# An antibody Fv against a helical face of a STAS domain

An arginine on one of the target's helices drew in both chains of the starting antibody, taking a salt bridge from VH and a hydrogen bond from VL. The target was a STAS domain-containing protein from Adhaeribacter, and the site mixed charged side chains with exposed hydrophobic ones. Every structure and binding effect described here was computed, not measured.

Target sequence: MEINTYLKQDHYLISISGDIDSDKLIYLNNNLDKCLEVSTPAILIDCNHLTHVCVAGLRSLLRYQKLFQNQNKVIVLFGLQPKLEAVFFETGLDRFISLASSYNQALNLIRRN

Starting Fv: VH: EVKLLESGPGLVAPSESLSITCTISGFSLTKYDISWIRQPPGKGLEWLGVIRSDGKKYFNSLFKSRLSITRDNSKSQVFLEMDSLQTDDTAMYYCAKHEGKLLIVYWGQGTSVTVSS VL: EIVMTQSPKFMSTSIGDRVNITCKATQNVDFFVTWYQQKPGQSPQALIFLTFLNNTGVPARFTGSGSGTDFTLTINNVKSEDLADYFCLQVSRAPYTFGSGTKLEIK

The two are predicted to dock like this:
């Protein structure tokens, strides 16, 4: 699993590649902790190369969503592969975490006037 | 506005059958799952079963031999049927709308069923 | 079947108190726990989904925590309108099973 981060003017961009397995949770959480420390109003997660998320990884995303909501930050995941997107719909996670098909659509969601 | 309303017989004699209708509005049965849950007087809640948006049905194994769940999508109605009622089947019966498979979100007001001779 | 053991069965508290209600599962349910409030004469209302996430319109003084087998609903700054029964529900594996309930009374 590889995580790359990019600070933009109005959002913090995180690109996640590979599998989120249980042995990678510390690495994932350390990067999500940095998202809590940045001053941007939005966090965008690039999931185009994200291939798998274990149950504990989903739990981490939920916990951080609540923490971001407490900071009035918007989180958007974009580019989820069809199998992972289906997991979000089936569990009801899409009720709490915004999904977009592309980076441009994610930008449109955070830049609505 | 999401709404669910249960309608049932009120009083049923022992060994007879129960039929309850859940009438829904504000959403489509072809897109959302409906669970049936009951609550005996002064007791906790029991999940009875679910009809999925695709029409597949799953029942709690404790009740599976006595339960039937069906629907009429054109009338926006879901039906619960239970056979061979006994006095311990006395309960408030609810239908509830899911969001996704796992979130049971909106409940009807319930309908009271008493099994008594 | 997964049994959800809820405690306490009864609790009497004062306005302004903090209340903890626990659920313990006989098997790992990860984070797939929902909390419900049922006021007298009413149907259940969802408070917390997926262990952590407040349902729309639920005040922030309601919080959920836990994972695996141990789960807690916390009510901060209890108000008179919190007089209700509270239930947990696991949705990790069918049949879905509720906790036995906690009756919260206000002194």

Numbering runs sequentially along each chain. Antibody residues are marked VH or VL, and unmarked ones, such as that arginine, R95, belong to the target. Each trial made one substitution in the parent, meaning the best design up to that point.

## CDR-L1 and CDR-L3

The first trial, F to R at position 31 of VL, was a large predicted setback. In CDR-L1, VL F31 had lain across V55, L58, R59 and L62, and with arginine there the complex could not be modelled with confidence. A positive charge probably suited neither the hydrophobic patch nor its neighbour R59.

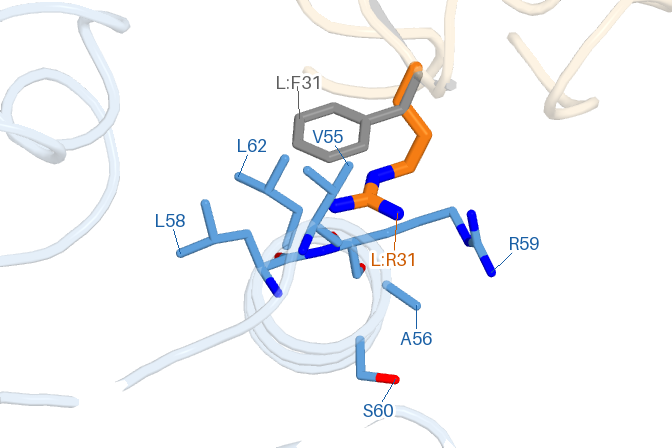
F to R at position 31 of VL, laid onto the parent's pose, with the old side chain gray, the new one orange, and target residues including V55, L58, R59 and L62 blue. Dashes in these pictures mark polar contacts in a single prediction; the text follows the consensus of the predictions, so the two can differ.

Following V to T at position 91 of VL, the complex showed improved predicted binding, and the variant became the parent. Neither side chain at this CDR-L3 position made a lasting contact with the target, so the effect was presumably indirect. Elsewhere, VL L50 traded L93 for F96, VL F52 gained L62, VL L53 gained K66, and VL S67 left R59.

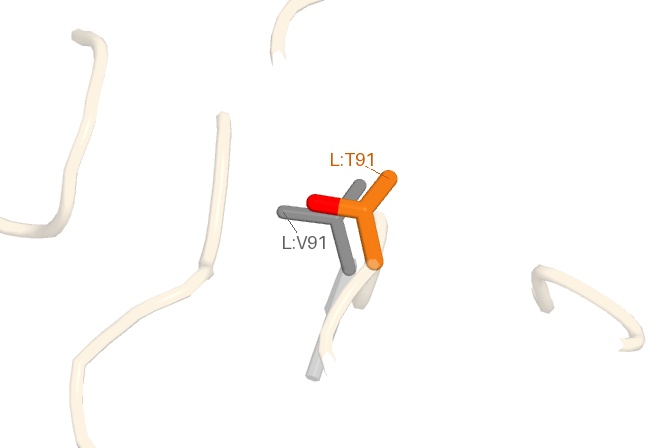
V to T at position 91 of VL, with no target residue near enough to draw.

The variant with F to L at position 31 of VL was predicted to be less able to bind. Leucine kept R59 but gave up V55, L58 and L62. Being hydrophobic was apparently not enough without the reach and flat face of the ring.

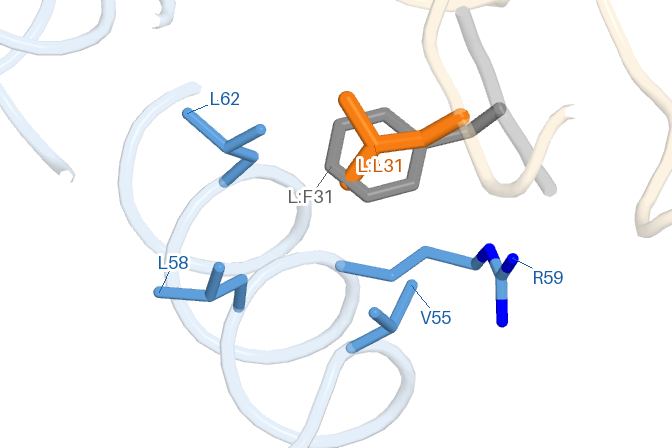
F to L at position 31 of VL, with V55, L58, R59 and L62.

With F to W at position 31 of VL, computed binding went down sharply. The indole still met L58, R59 and L62, but both it and VL D30 were off V55, and the contacts of VL L50 with F96 and VL L53 with K66 disappeared. The larger ring seemed to fit only by disturbing its neighbours.

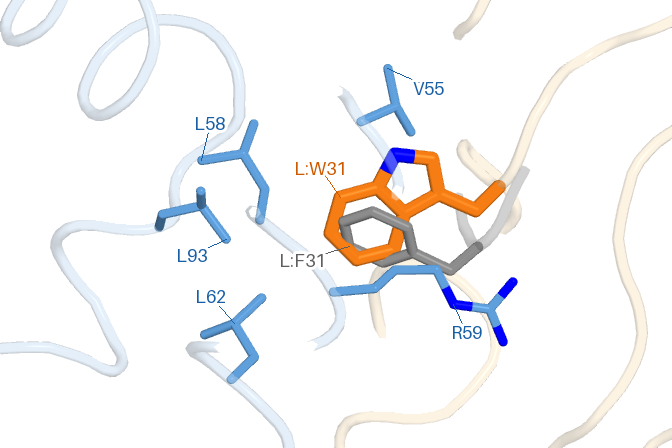
F to W at position 31 of VL, with V55, L58, R59, L62 and L93.

## Around R95

With N to D at position 55 of VL, the target was expected to be held more weakly. The hydrogen bond to R95 became a salt bridge and some contacts formed elsewhere, including a hydrogen bond from VL N54 to K66, although VL F52 lost L62. The contacts did not readily explain the decline, but stripping water from a carboxylate may have cost more than the ion pair returned.

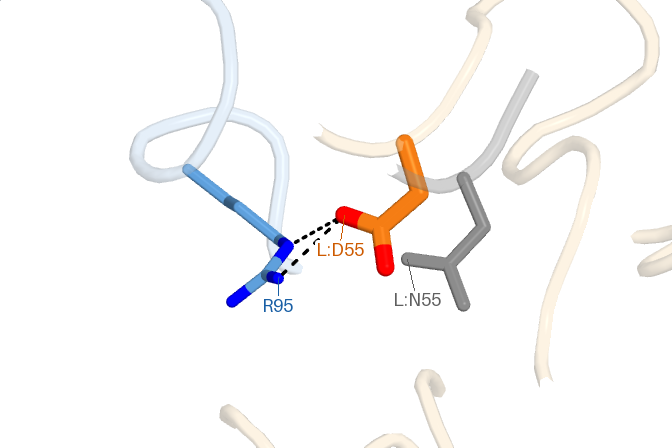
N to D at position 55 of VL, with R95.

As for E to H at position 99 of VH, predicted binding improved greatly, and the substitution was carried forward. The CDR-H3 glutamate had offered only a salt bridge to R95. Histidine packed against F89, D94 and R95 and hydrogen-bonded to D94, while VH Y32 also came onto F89. A polar ring probably matched this mixed surface better than a negative charge close to the acidic D94.

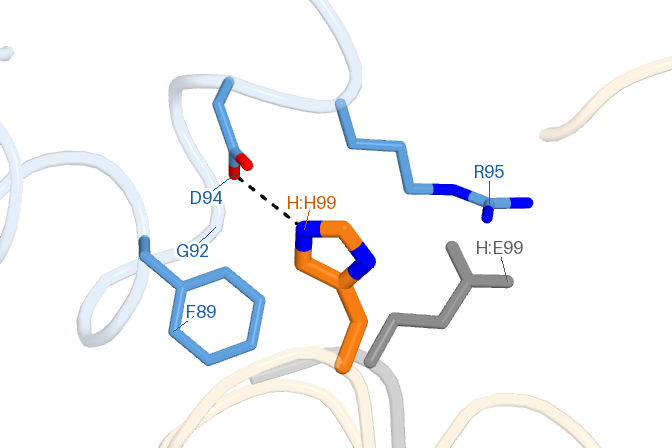
E to H at position 99 of VH, with F89, G92, D94 and R95.

## CDR-L2 along the helix from R59 to K66

The trial of F to Y at position 52 of VL was a predicted setback. Phenylalanine had rested against R59, L62, R63 and K66. Tyrosine kept the backbone hydrogen bond to K66 but packed only against R59 and R63. The backbone hydrogen bond from VL G66 to R59 also went, as did the contacts of VH Y32 and VH H99 with F89. Making room for the hydroxyl may have shifted the whole Fv.

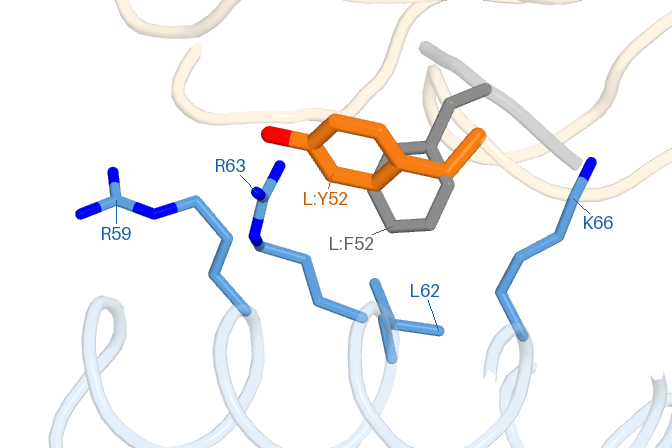
F to Y at position 52 of VL, with R59, L62, R63 and K66.

After F to V at position 52 of VL, the modelled complex showed severely impaired binding. The backbone hydrogen bond again survived, but the short side chain reached only L62. Both variants suggested that this position depended on a ring spanning the leucine and the aliphatic stems of the basic residues.

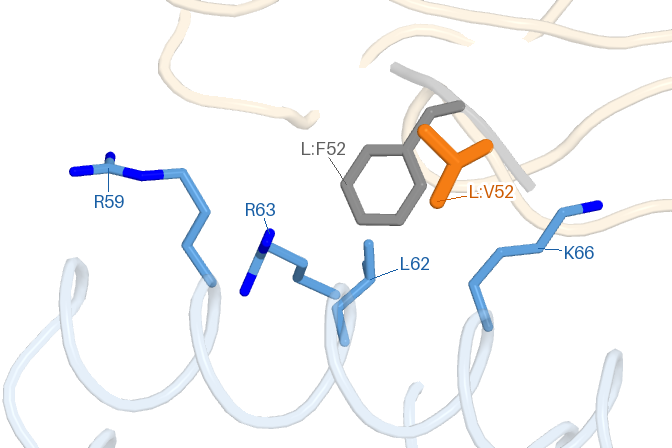
F to V at position 52 of VL, with R59, L62, R63 and K66.

## The rim at V55 and F96

The variant with D to F at position 30 of VL was predicted to bind about as well as the parent, which was retained. Either side chain leaned on V55, and across the interface VH Y32 lost F89. That such different residues served equally suggested a tolerant edge position.

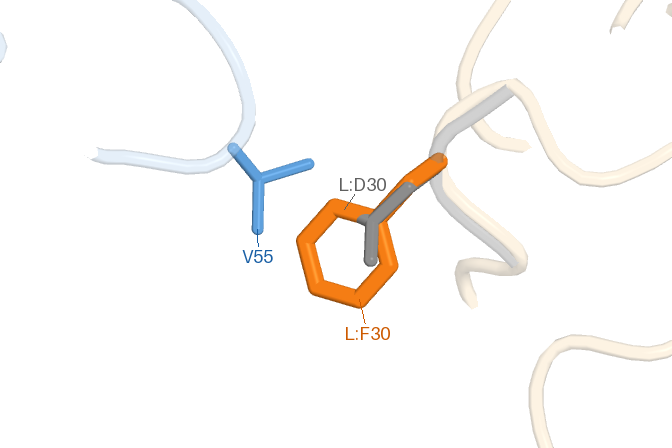
D to F at position 30 of VL, with V55.

With F to Y at position 49 of VL, computed binding went down. This framework ring stayed against F96, but VL N55 lost its hydrogen bond to R95, which now touched VH V105. The added hydroxyl may have unsettled the arrangement around the arginine.

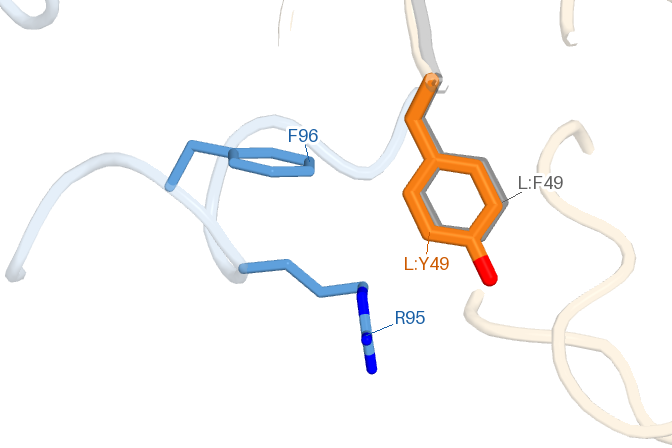
F to Y at position 49 of VL, with R95 and F96.

## CDR-H3 and CDR-L1 around T91 and V55

Given L to W at position 102 of VH, the target was expected to be held far more weakly. Tryptophan preserved both the packing against T91 and the main-chain hydrogen bond with E90. However, VH K101 exchanged its salt bridge to E90 for a backbone hydrogen bond, VH R52 took over the bridge, and VL N55 let go of R95. The extra bulk seemed to be paid for by the surrounding polar network.

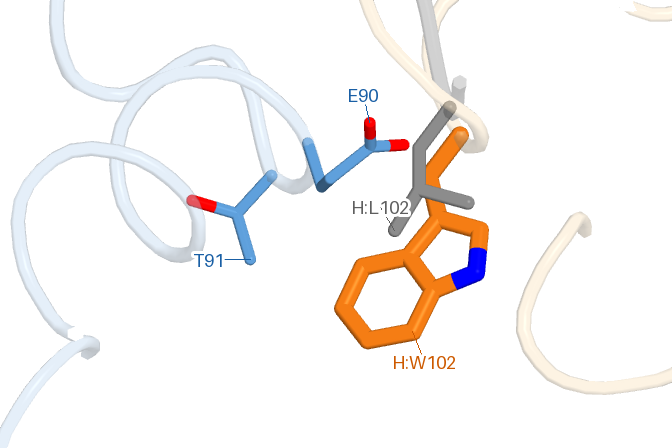
L to W at position 102 of VH, with E90 and T91.

In the case of F to V at position 31 of VL, predicted binding suffered badly. Valine touched R59 and L62 but missed V55 and L58, and VL G66 lost its hydrogen bond to R59. New contacts from VH H99 to G92 and VL N54 to K66 did not compensate. No replacement for VL F31 had been seen to reach V55, which pointed to a close fit for the phenyl ring.

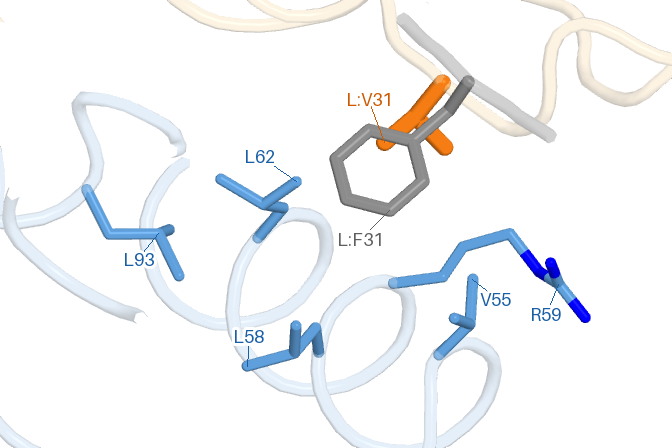
F to V at position 31 of VL, with V55, L58, R59, L62 and L93.

The substitution of F to Y at position 32 of VL was a large predicted setback. Phenylalanine had bridged V55 and T91, whereas tyrosine held only T91. VL S67 regained R59, and on the other chain VH Y32 lost F89. A plausible reading was that the space between V55 and T91 accommodated a hydroxyl poorly.

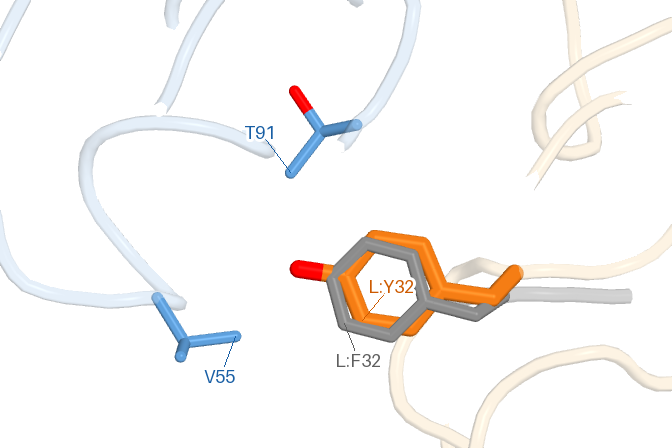
F to Y at position 32 of VL, with V55 and T91.

Following L to F at position 103 of VH, the complex showed greatly impaired predicted binding. Leucine had sat against G92, where the lack of a side chain allows a close approach, but phenylalanine only grazed it. VH K101 again swapped its salt bridge with E90 for a backbone hydrogen bond. The rigid ring probably could not settle into the same space.

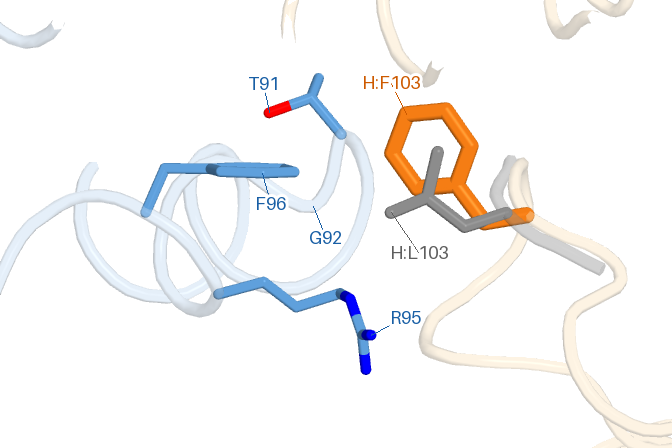
L to F at position 103 of VH, with T91, G92, R95 and F96.

## The middle of CDR-L2

The variant with T to R at position 51 of VL was predicted to be far less able to bind. Threonine had only brushed R59, yet with arginine no reliable pose emerged. A long cationic side chain there could have both crowded and repelled R59.

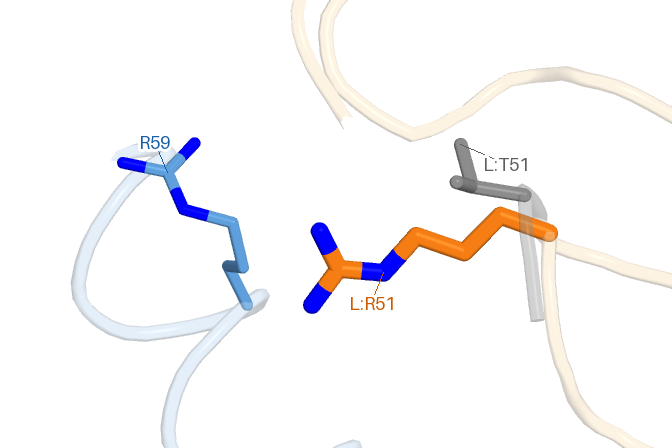
T to R at position 51 of VL, with R59.

With L to M at position 53 of VL, computed binding went up, and this variant became the parent. Methionine touched L62, K66 and F96, just as leucine had, so the contacts alone did not explain the gain. Its flexible, unbranched chain may have fitted more closely among them.

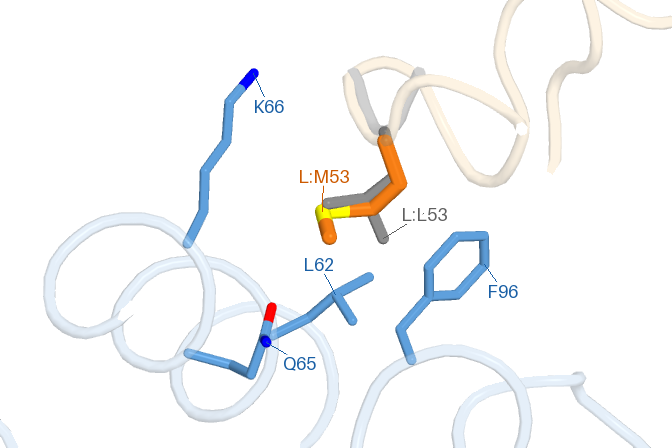
L to M at position 53 of VL, with L62, Q65, K66 and F96.

## CDR-H3 beside G92 and R95

Given Y to A at position 106 of VH, the target was expected to be held about equally tightly, and the parent kept its tyrosine. Neither residue engaged the target consistently, although the adjacent VH V105 gained a contact with R95. The ring appeared to contribute little to the interface.

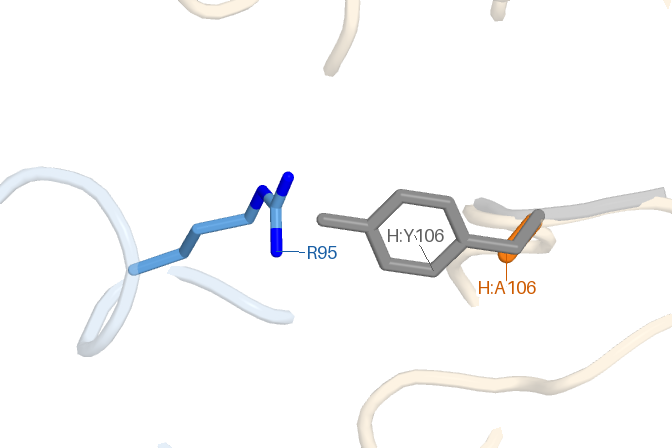
Y to A at position 106 of VH, with R95.

As for L to R at position 103 of VH, predicted binding suffered heavily. Arginine lost G92 and found no stable partner, and VH L102 lost both its main-chain hydrogen bond with E90 and its packing against T91. As with phenylalanine, a larger residue here seemed to disturb the neighbouring stretch of CDR-H3.

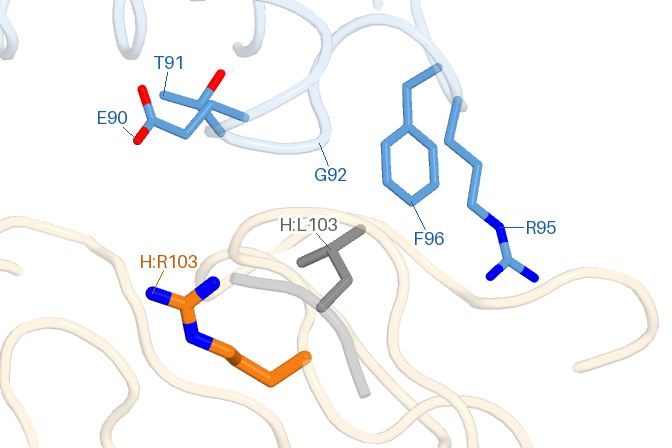
L to R at position 103 of VH, with E90, T91, G92, R95 and F96.

## The whole interface

The best design carried V to T at position 91 of VL, E to H at position 99 of VH and L to M at position 53 of VL. It was predicted to bind far better than the starting Fv, and its interface was modelled with confidence.

Final Fv: VH: EVKLLESGPGLVAPSESLSITCTISGFSLTKYDISWIRQPPGKGLEWLGVIRSDGKKYFNSLFKSRLSITRDNSKSQVFLEMDSLQTDDTAMYYCAKHHGKLLIVYWGQGTSVTVSS VL: EIVMTQSPKFMSTSIGDRVNITCKATQNVDFFVTWYQQKPGQSPQALIFLTFMNNTGVPARFTGSGSGTDFTLTINNVKSEDLADYFCLQTSRAPYTFGSGTKLEIK

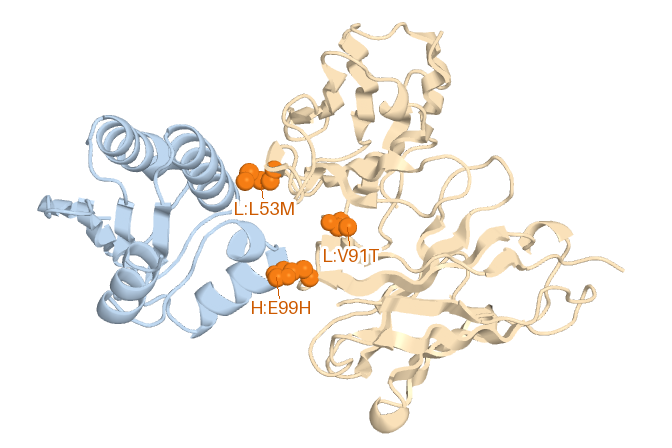
The final complex, with the target pale blue, the Fv pale orange, and the side chains that differ from the start as orange spheres.

Along the helix from V55 to K66, the predictions favored plain phenyl rings: VL F31 over the hydrophobic patch, VL F32 between V55 and T91, and VL F52 across R59, L62 and R63. Toward F96 they favored phenylalanine over tyrosine at VL 49 and methionine over leucine at VL 53, beside the unchanged VL L50.

From F89 to R95, they favored histidine at VH 99 and asparagine at VL 55 over acidic partners for R95. Leucines suited VH 102 and VH 103, against T91 and G92, while VH K101 paired with E90. Away from direct contact, threonine was preferred to valine at VL 91, and VL 30 and VH 106 each tolerated the one substitution tried.

The predictions argued against adding hydroxyls to VL F32, VL F49 or VL F52, shrinking VL F31 or VL F52, enlarging VL F31 or the CDR-H3 leucines, and placing arginine near R59. Overall, they favored closely sized side chains over added bulk or charge.